The target is HisH, a subunit of bacterial imidazole glycerol phosphate synthase.

Target sequence: MIGIVDYGCGNLRSLENALEFLGLESRRVSAREDVLAMDRLILPGVGNFGHAGAELARRGLGASLRERAGLGRPLLGICLGMQLLFEGSEEAPETEGLGLLPGRSELFADPALKVPHMGWSAVEFGELSGAAYFVHSYFLPGLSGDRPAQVATARYGRPFLAGFRSGSLAGFQFHPEKSGAYGLNLLKEALAWS

Starting nanobody, numbered sequentially along the chain: QVQLVESGGGLVQAGGSLRLSCAASGSIPGVLMAGWYRQAPGKQRELVAAILDDGTINYADSVKGRFTLSRDNAKNTVYLQMNSLKPEDTAVYYCNVDSLDDYWGQGTQVTVSS

Here is the predicted structure of the unmutated complex.
Amino acid sequence: MIGIVDYGCGNLRSLENALEFLGLESRRVSAREDVLAMDRLILPGVGNFGHAGAELARRGLGASLRERAGLGRPLLGICLGMQLLFEGSEEAPETEGLGLLPGRSELFADPALKVPHMGWSAVEFGELSGAAYFVHSYFLPGLSGDRPAQVATARYGRPFLAGFRSGSLAGFQFHPEKSGAYGLNLLKEALAWS
Amino acid sequence: QVQLVESGGGLVQAGGSLRLSCAASGSIPGVLMAGWYRQAPGKQRELVAAILDDGTINYADSVKGRFTLSRDNAKNTVYLQMNSLKPEDTAVYYCNVDSLDDYWGQGTQVTVSS
């Protein structure tokens, strides 16, 4: 069973439609028991980091997600959900992320760049390559630490972390559910990771 | 606002055929997936058939071999050819187009009498 965390921050329909196309059953979850029990869990999100972090905290889901990660159970973050796996963001300096990975997302600062980064960019993740849809103003520069990891890097004026797999944690800065067949293939792969 | 317009529904005897059409009222940029869902009375909506931007098609097990999904990219139209219809195919059929935005039709009734 695949859980999709519903904390009021995002439109889940495209993700649900993508999973249904792949023949994968999913359920929206918003309670600790379900967060811990799902075989696979997706943390989605769009919008403001501070608001999303506050909603996770208000609902007790931040503690539940950290507990799940401590048990080594799979957790996939998408877009804002990926950023929430980290320590925080320049978008909301007083709001803590889940702190599962070191680092904070940063604003694209080059004045020549249109912000947000919105559109299709090339991504290579392992043996899968294609174009993925991005819509974000903040980015992670990379993934630091000593643990083995698969990393996808994209460019928008500078390199940034497009996706990763590190232990039971994974993330995509892009929207795989909005990235056509390439995105669905990546989503299927990520949901099979241990 | 772009709207999806379904046509081709109706009443048909078991063993018969219908062809559903779904046309967009205007251009939808960047279509990623398009297809048909159905909802029988008292049942949850279910995927019938969908096609991805690369041409990959998936069918529900209950319709494989009987239904054929196709599209005409030049006309922004998706078709569902339904052959060998059964009473259990009776439902409201909804067209769905998924791009950056999610578009749904109003639904068209298909009724299969025994």
């Amino acid at each position: 069973m695949i859980g999709i965390v519903d904390y009021g921050c995002g439109n889940l329909r495209s993700l649900e439609n993508a999973l249904e196309f792949l023949g994968l059953e999913s359920r929206r979850v918003s309670a600790r028991e379900d967060v811990l029990a799902m075989d696979r869990l997706i943390l989605p999100g769009v919008g403001n980091f501070g608001h999303a972090g506050a909603e996770l905290a208000r609902r007790g889901l931040g503690a539940s997600l950290r507990e799940r990660a401590g048990l080594g159970r799979p957790l996939l973050g998408i877009c804002l959900g990926m950023q929430l796996l980290f320590e925080g963001s320049e978008e909301a300096p007083e709001t803590e992320g889940l702190g599962l990975l070191p680092g904070r997302s940063e604003l694209f600062a080059d004045p020549a760049l249109k912000v947000p980064h919105m559109g299709w960019s090339a991504v290579e993740f392992g043996e899968l390559s294609g174009a993925a849809y991005f819509v974000h103003s903040y980015f992670l520069p990379g993934l630091s630490g000593d643990r083995p990891a698969q990393v996808a890097t994209a460019r928008y004026g500078r390199p940034f972390l497009a996706g990763f797999r590190s232990g039971s944690l994974a993330g995509f800065q892009f929207h795989p559910e909005k990235s056509g067949a390439y995105g669905l293939n990546l989503l299927k792969e990520a949901l099979a990771w241990s | 606002q772009v709207q999806l317009v379904e046509s081709g529904g109706g009443l048909v005897q078991a063993g018969g055929s219908l062809r559903l059409s779904c046309a967009a009222s205007g251009s939808i940029p960047g279509v990623l997936m398009a297809g048909w869902y159905r909802q029988a009375p008292g049942k949850q909506r279910e995927l019938v058939a969908a096609i991805l931007d690369d041409g990959t098609i998936n069918y529900a097990d209950s319709v494989k071999g009987r239904f054929t999904l196709s599209r005409d990219n030049a006309k922004n139209t998706v078709y569902l050819q339904m052959n060998s219809l059964k009473p259990e195919d009776t439902a409201v059929y909804y067209c769905n187009v998924d791009s950056l935005d999610d578009y749904w039709g109003q639904g068209t009734q298909v009724t299969v009498s025994s």

The structures and every effect on binding described here are computational predictions, not measurements.

With tryptophan in place of both Leu32 in CDR1 and Ile51 in CDR2, the binder is predicted to bind much less tightly than the starting design, our first template. Leu32 rests against the target's Trp120, Lys178 and Gly180, while Ile51 only grazes its Phe21. The variant has no reliable placement on HisH, and either bulky ring could be responsible.

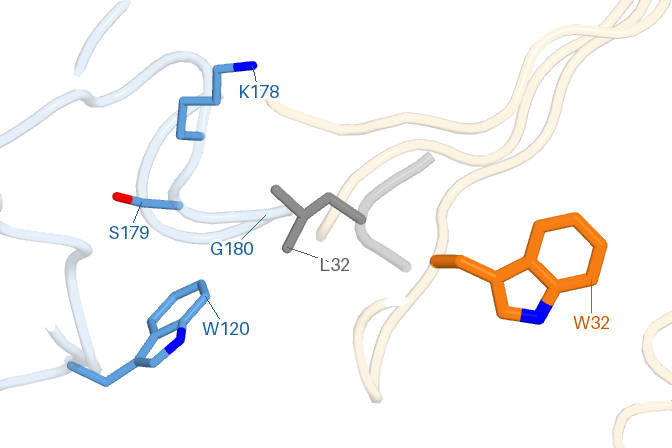
Tryptophan in place of Leu32, laid onto the template's pose near target Trp120 and Lys178, with the old side chain gray, the new one orange and target residues blue. Each close-up shows one of several predicted models, with close polar atoms joined by dashes; a bond that most other predictions lack is treated as absent in the text.

It seems that tyrosine in place of Leu100 with glutamate in place of Asp102, both in CDR3, is very unfavorable to predicted binding. Leu100 lies against the target's Tyr133 and hydrogen-bonds through its backbone to Lys178; Asp102 brushes the target helix carrying Arg13, Ser14 and Asn17. With both side chains enlarged, no convincing complex forms, and their effects cannot be separated.

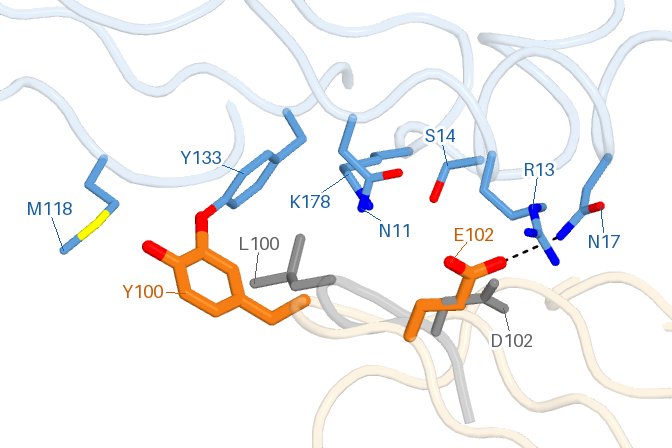
Tyrosine in place of Leu100 and glutamate in place of Asp102, with target Arg13, Tyr133 and Lys178.

With phenylalanine in place of Leu32 and leucine in place of Asp98 in CDR3, predicted affinity decreases. Asp98 lightly touches the target's Ser14, Asn17, Glu177 and Lys178, polar company for a leucine. That mismatch or the larger ring at 32 might explain why the docking becomes uncertain.

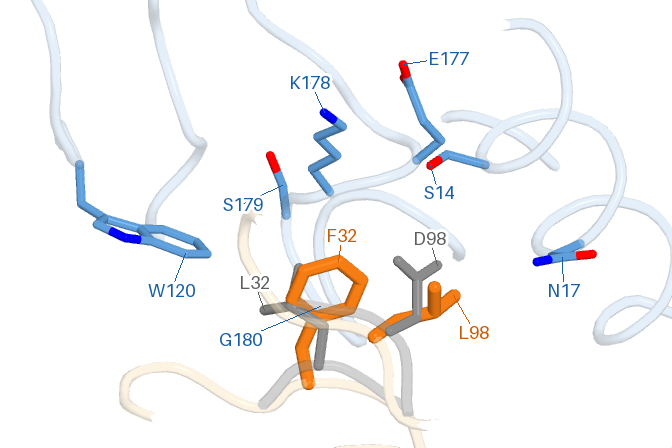
Phenylalanine in place of Leu32 and leucine in place of Asp98, with target Ser14, Trp120 and Lys178.

The computed outcome of phenylalanine in place of Ala50 in CDR2, together with proline in place of Leu100, is a large loss. Ala50 sits against the target's Phe21, where a ring may not fit, and proline removes the backbone NH at 100 and constrains the loop. Either could account for the lack of a settled pose.

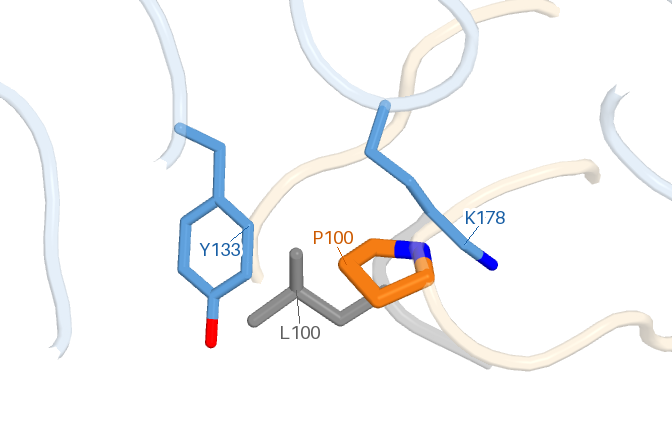
Proline in place of Leu100, laid onto the template's pose beside target Tyr133 and Lys178.

With isoleucine in place of Gly30 in CDR1, the binder is predicted to bind more tightly. Glycine makes no consistent contact, whereas isoleucine reaches Trp120 on a target strand. Covering part of that indole with a hydrophobic side chain is the likely gain, and this variant becomes the template.

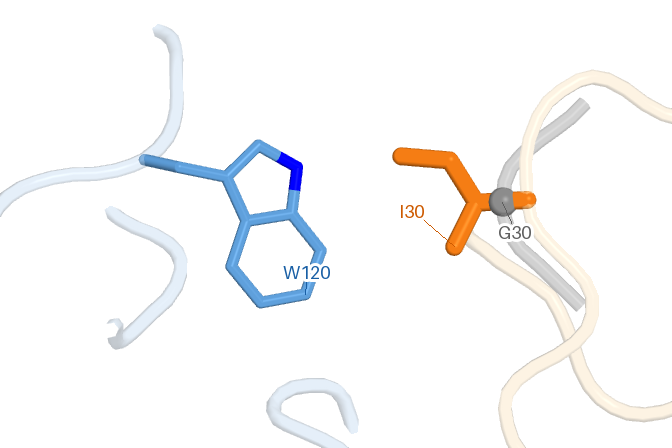
Isoleucine in place of Gly30, with target Trp120.

Methionine in place of Asp54 in CDR2 seems strongly unfavorable to modelled binding. Aspartate nestles against Ala181 on a target helix, and the variant finds no dependable pose. Although alanine might look like a good partner for methionine, this spot may need a short or charged side chain.

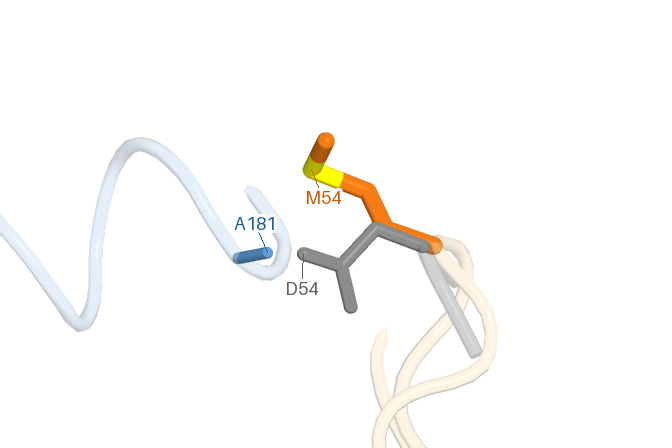
Methionine in place of Asp54, laid onto the template's pose beside target Ala181.

Predicted affinity drops sharply with asparagine in place of Asp102. The aspartate's slight contacts hardly explain why the complex becomes ill-defined. Since asparagine keeps the shape but loses the charge, I suspect an attraction to the target's Arg13.

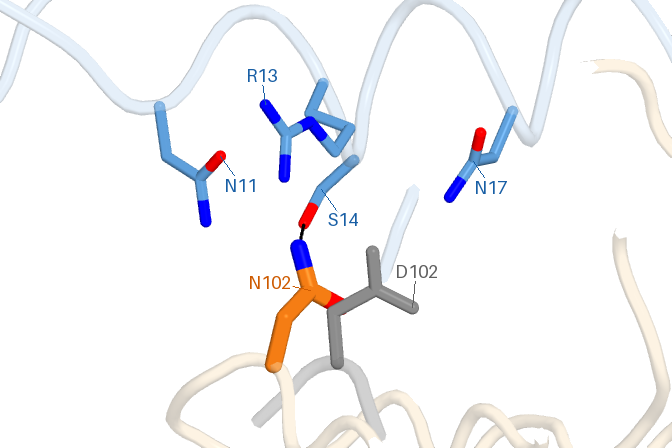
Asparagine in place of Asp102, with target Arg13, Ser14 and Asn17.

Glutamine in place of Asp54 brings a large predicted loss. As with methionine, a snug contact with the target's Ala181 gives way to an unreliable pose, so polarity alone is apparently not enough. Both replacements are longer and neutral, leaving open whether size or charge matters more.

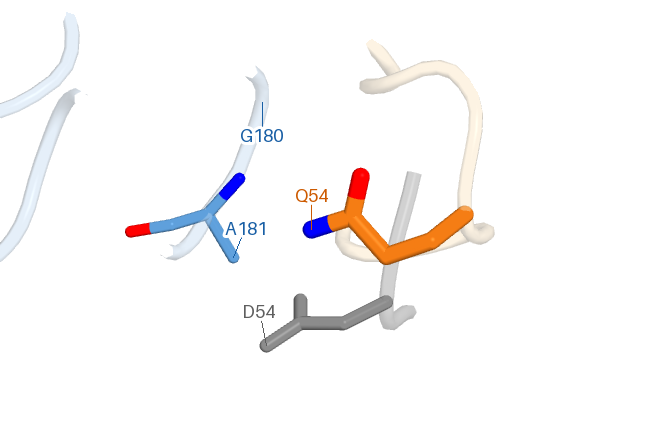
Glutamine in place of Asp54, with target Gly180 and Ala181.

With methionine in place of Leu100, the binder is expected to bind less tightly. It keeps the packing against target Tyr133 and the backbone hydrogen bond to Lys178, and even reaches Trp120. The contacts therefore do not explain the loss, though a flexible, unbranched chain may cost more to hold still.

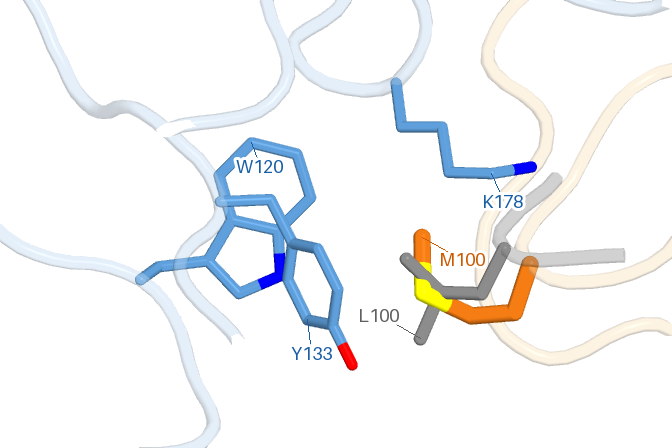
Methionine in place of Leu100, with target Trp120, Tyr133 and Lys178.

Glycine in place of Leu100 appears highly unfavorable to predicted binding, and the docking is no longer trustworthy. Glycine leaves nothing to lay against the target's Tyr133, and may also loosen the backbone that hydrogen-bonds to its Lys178.

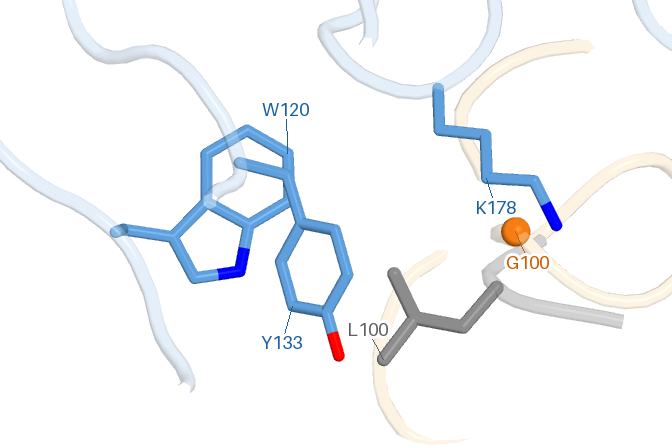
Glycine in place of Leu100, laid onto the template's pose near target Tyr133 and Lys178.

With phenylalanine in place of Ala50, now on its own, computed affinity falls steeply. The methyl group already meets the target's Phe21, and the variant has no credible pose. There is probably no room for a second ring between the two proteins.

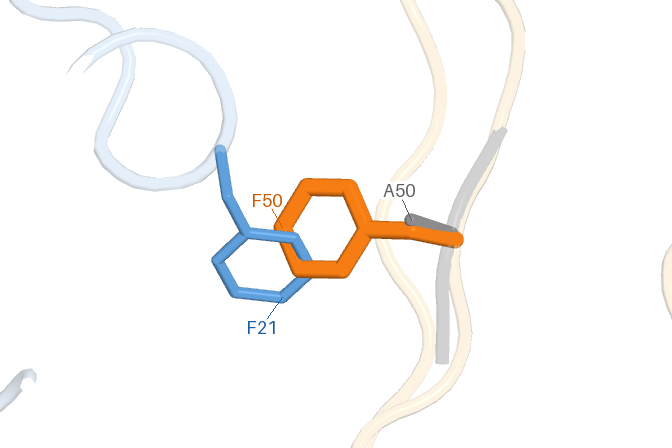
Phenylalanine in place of Ala50, laid onto the template's pose beside target Phe21.

Isoleucine in place of Leu100 makes essentially no difference to predicted engagement. It preserves both the contact with target Tyr133 and the backbone hydrogen bond to Lys178. In this setting a branched aliphatic side chain seems to be what counts, and the template keeps its leucine.

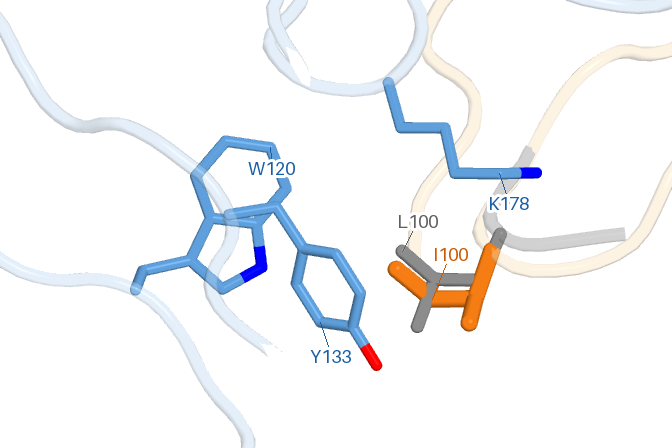
Isoleucine in place of Leu100, with target Trp120, Tyr133 and Lys178.

With phenylalanine in place of Met33 in CDR1, modelled binding is far weaker. Methionine lies across Asn17 and Phe21, a helical turn apart on the target, whereas the variant cannot be placed with confidence. A rigid ring presumably cannot follow that surface as a pliable chain does.

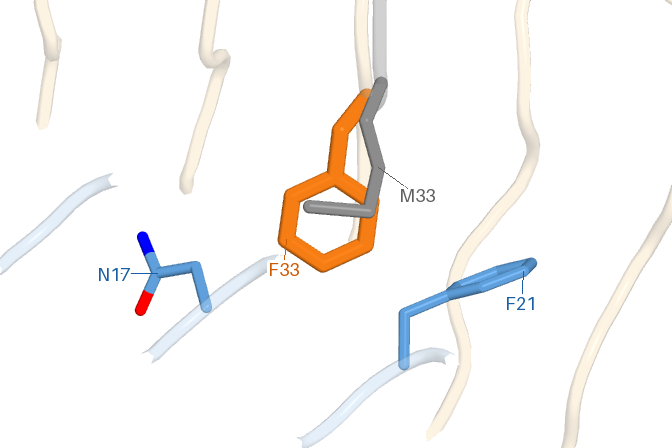
Phenylalanine in place of Met33, laid onto the template's pose near target Asn17 and Phe21.

Methionine in place of Ile30, combined with leucine in place of Asp98, seems very unfavorable to predicted binding. In the template, Ile30 covers target Trp120 and Asp98 now hydrogen-bonds to target Ser14, which a leucine side chain cannot do. Both variants carrying Leu98 lack a firm pose, casting suspicion on that mutation without isolating it.

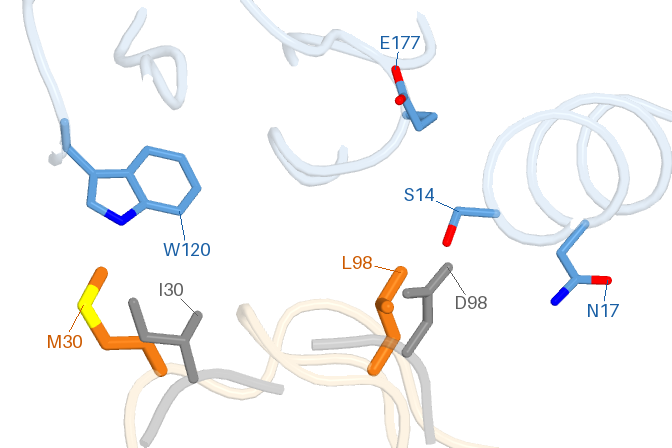
Leucine in place of Asp98 and methionine in place of Ile30, with target Ser14 and Trp120.

Predicted affinity decreases greatly with leucine in place of Ala50. As with phenylalanine, the alanine's contact with target Phe21 gives way to an indeterminate complex. Two larger hydrophobic residues faring so poorly suggests that space is the limit.

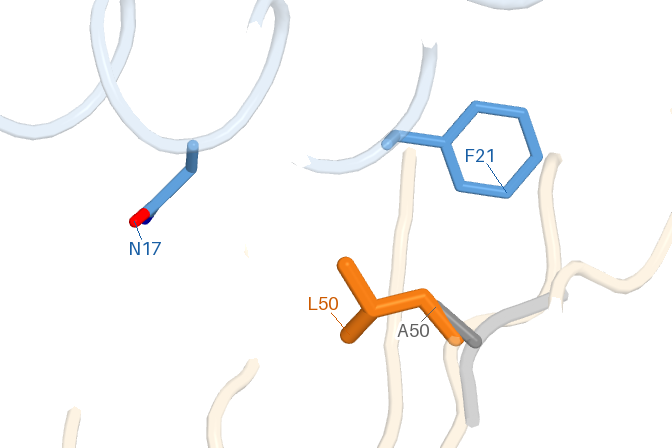
Leucine in place of Ala50, with target Asn17 and Phe21.

The computed outcome of glycine in place of Asn58 in CDR2 is an improvement. Asparagine leans on the target's Phe21 and hydrogen-bonds to its backbone, while glycine scarcely reaches it. However, the binder's framework Leu47 now packs against Phe21, so removing the side chain may allow a better hydrophobic fit worth more than the hydrogen bond. This variant becomes the template.

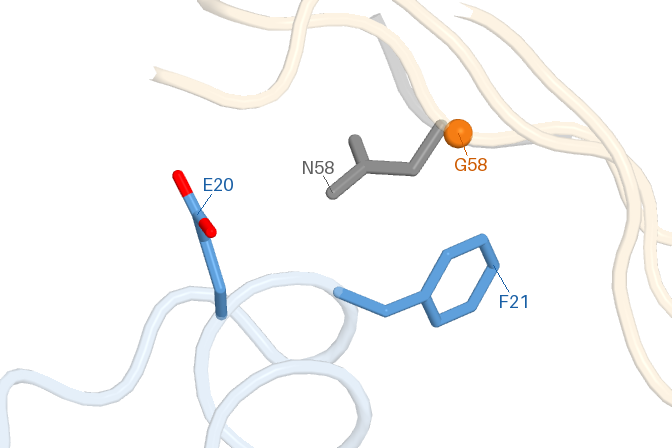
Glycine in place of Asn58, with target Glu20 and Phe21.

With tryptophan in place of Asp53 in CDR2, the binder is predicted to bind much less tightly. Aspartate sits against the target's Gly180 and hydrogen-bonds to the backbone of Ala181. The indole cannot reproduce that carboxylate interaction and apparently finds no substitute in this template, leaving the pose unresolved.

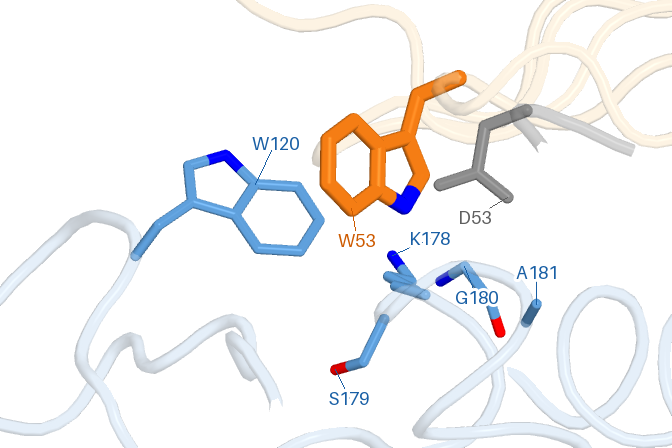
Tryptophan in place of Asp53, with target Gly180 and Ala181.

It seems that phenylalanine in place of Leu32 together with tryptophan in place of Asp53 is highly favorable to predicted binding. Phe32 keeps the contacts with target Trp120 and Lys178 and trades Gly180 for Tyr133. Trp53 leaves the target's Gly180 and Ala181 to lie against Trp120 and Ser179, completing an aromatic cluster.

The neighbors adjust: the binder's Leu52 and Asp54 shift their packing from target Ala181 to Gly180, its Leu100 releases Tyr133, and its framework Tyr37 gains a hydrogen bond to Asn17. Asp54 also supplies a hydrogen bond to the Ala181 backbone, as Asp53 did before. Because Trp53 alone does badly in the same template, its fit evidently depends on Phe32, although Phe32 is never tested alone. Both mutations are kept.

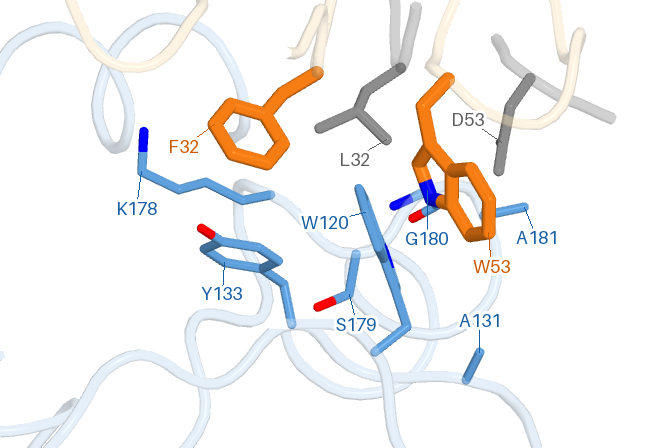
Phenylalanine in place of Leu32 and tryptophan in place of Asp53, with target Trp120, Tyr133, Lys178 and Ser179.

This last variant is the best overall, carrying Ile30, Phe32, Trp53 and Gly58, with a confidently modelled interface and far stronger predicted binding than the starting design.

Final sequence: QVQLVESGGGLVQAGGSLRLSCAASGSIPIVFMAGWYRQAPGKQRELVAAILWDGTIGYADSVKGRFTLSRDNAKNTVYLQMNSLKPEDTAVYYCNVDSLDDYWGQGTQVTVSS

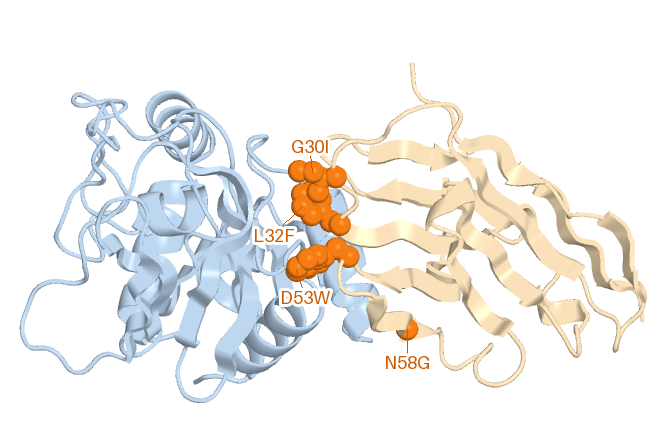
The final complex, with the target pale blue, the binder pale orange and side chains that differ from the start as orange spheres.

Against HisH, the predictions favor hydrophobic cover for two patches. Around the target's Trp120 and Tyr133, they favor isoleucine at binder position 30 and the aromatic pair Phe32 and Trp53, introduced together. Around the target's Phe21, they favor a close fit from the binder's Leu47 and Leu52, a flexible Met33, a small Ala50 and glycine at 58.

Aspartates appear to suit the polar margins: in the final model, binder Asp54 meets the backbone of target Ala181, Asp98 hydrogen-bonds to Ser14 and forms a salt bridge with Lys178, and Asp102 pairs with Arg13. Leucine or isoleucine is preferred at binder position 100, though that is established only before Phe32 takes over the contact with target Tyr133. The changes to avoid, by these predictions, are bulk at 50, a rigid ring at 33, longer neutral residues at 54, loss of the charge at 102 and probably 98, and tryptophan at 53 without its aromatic partner.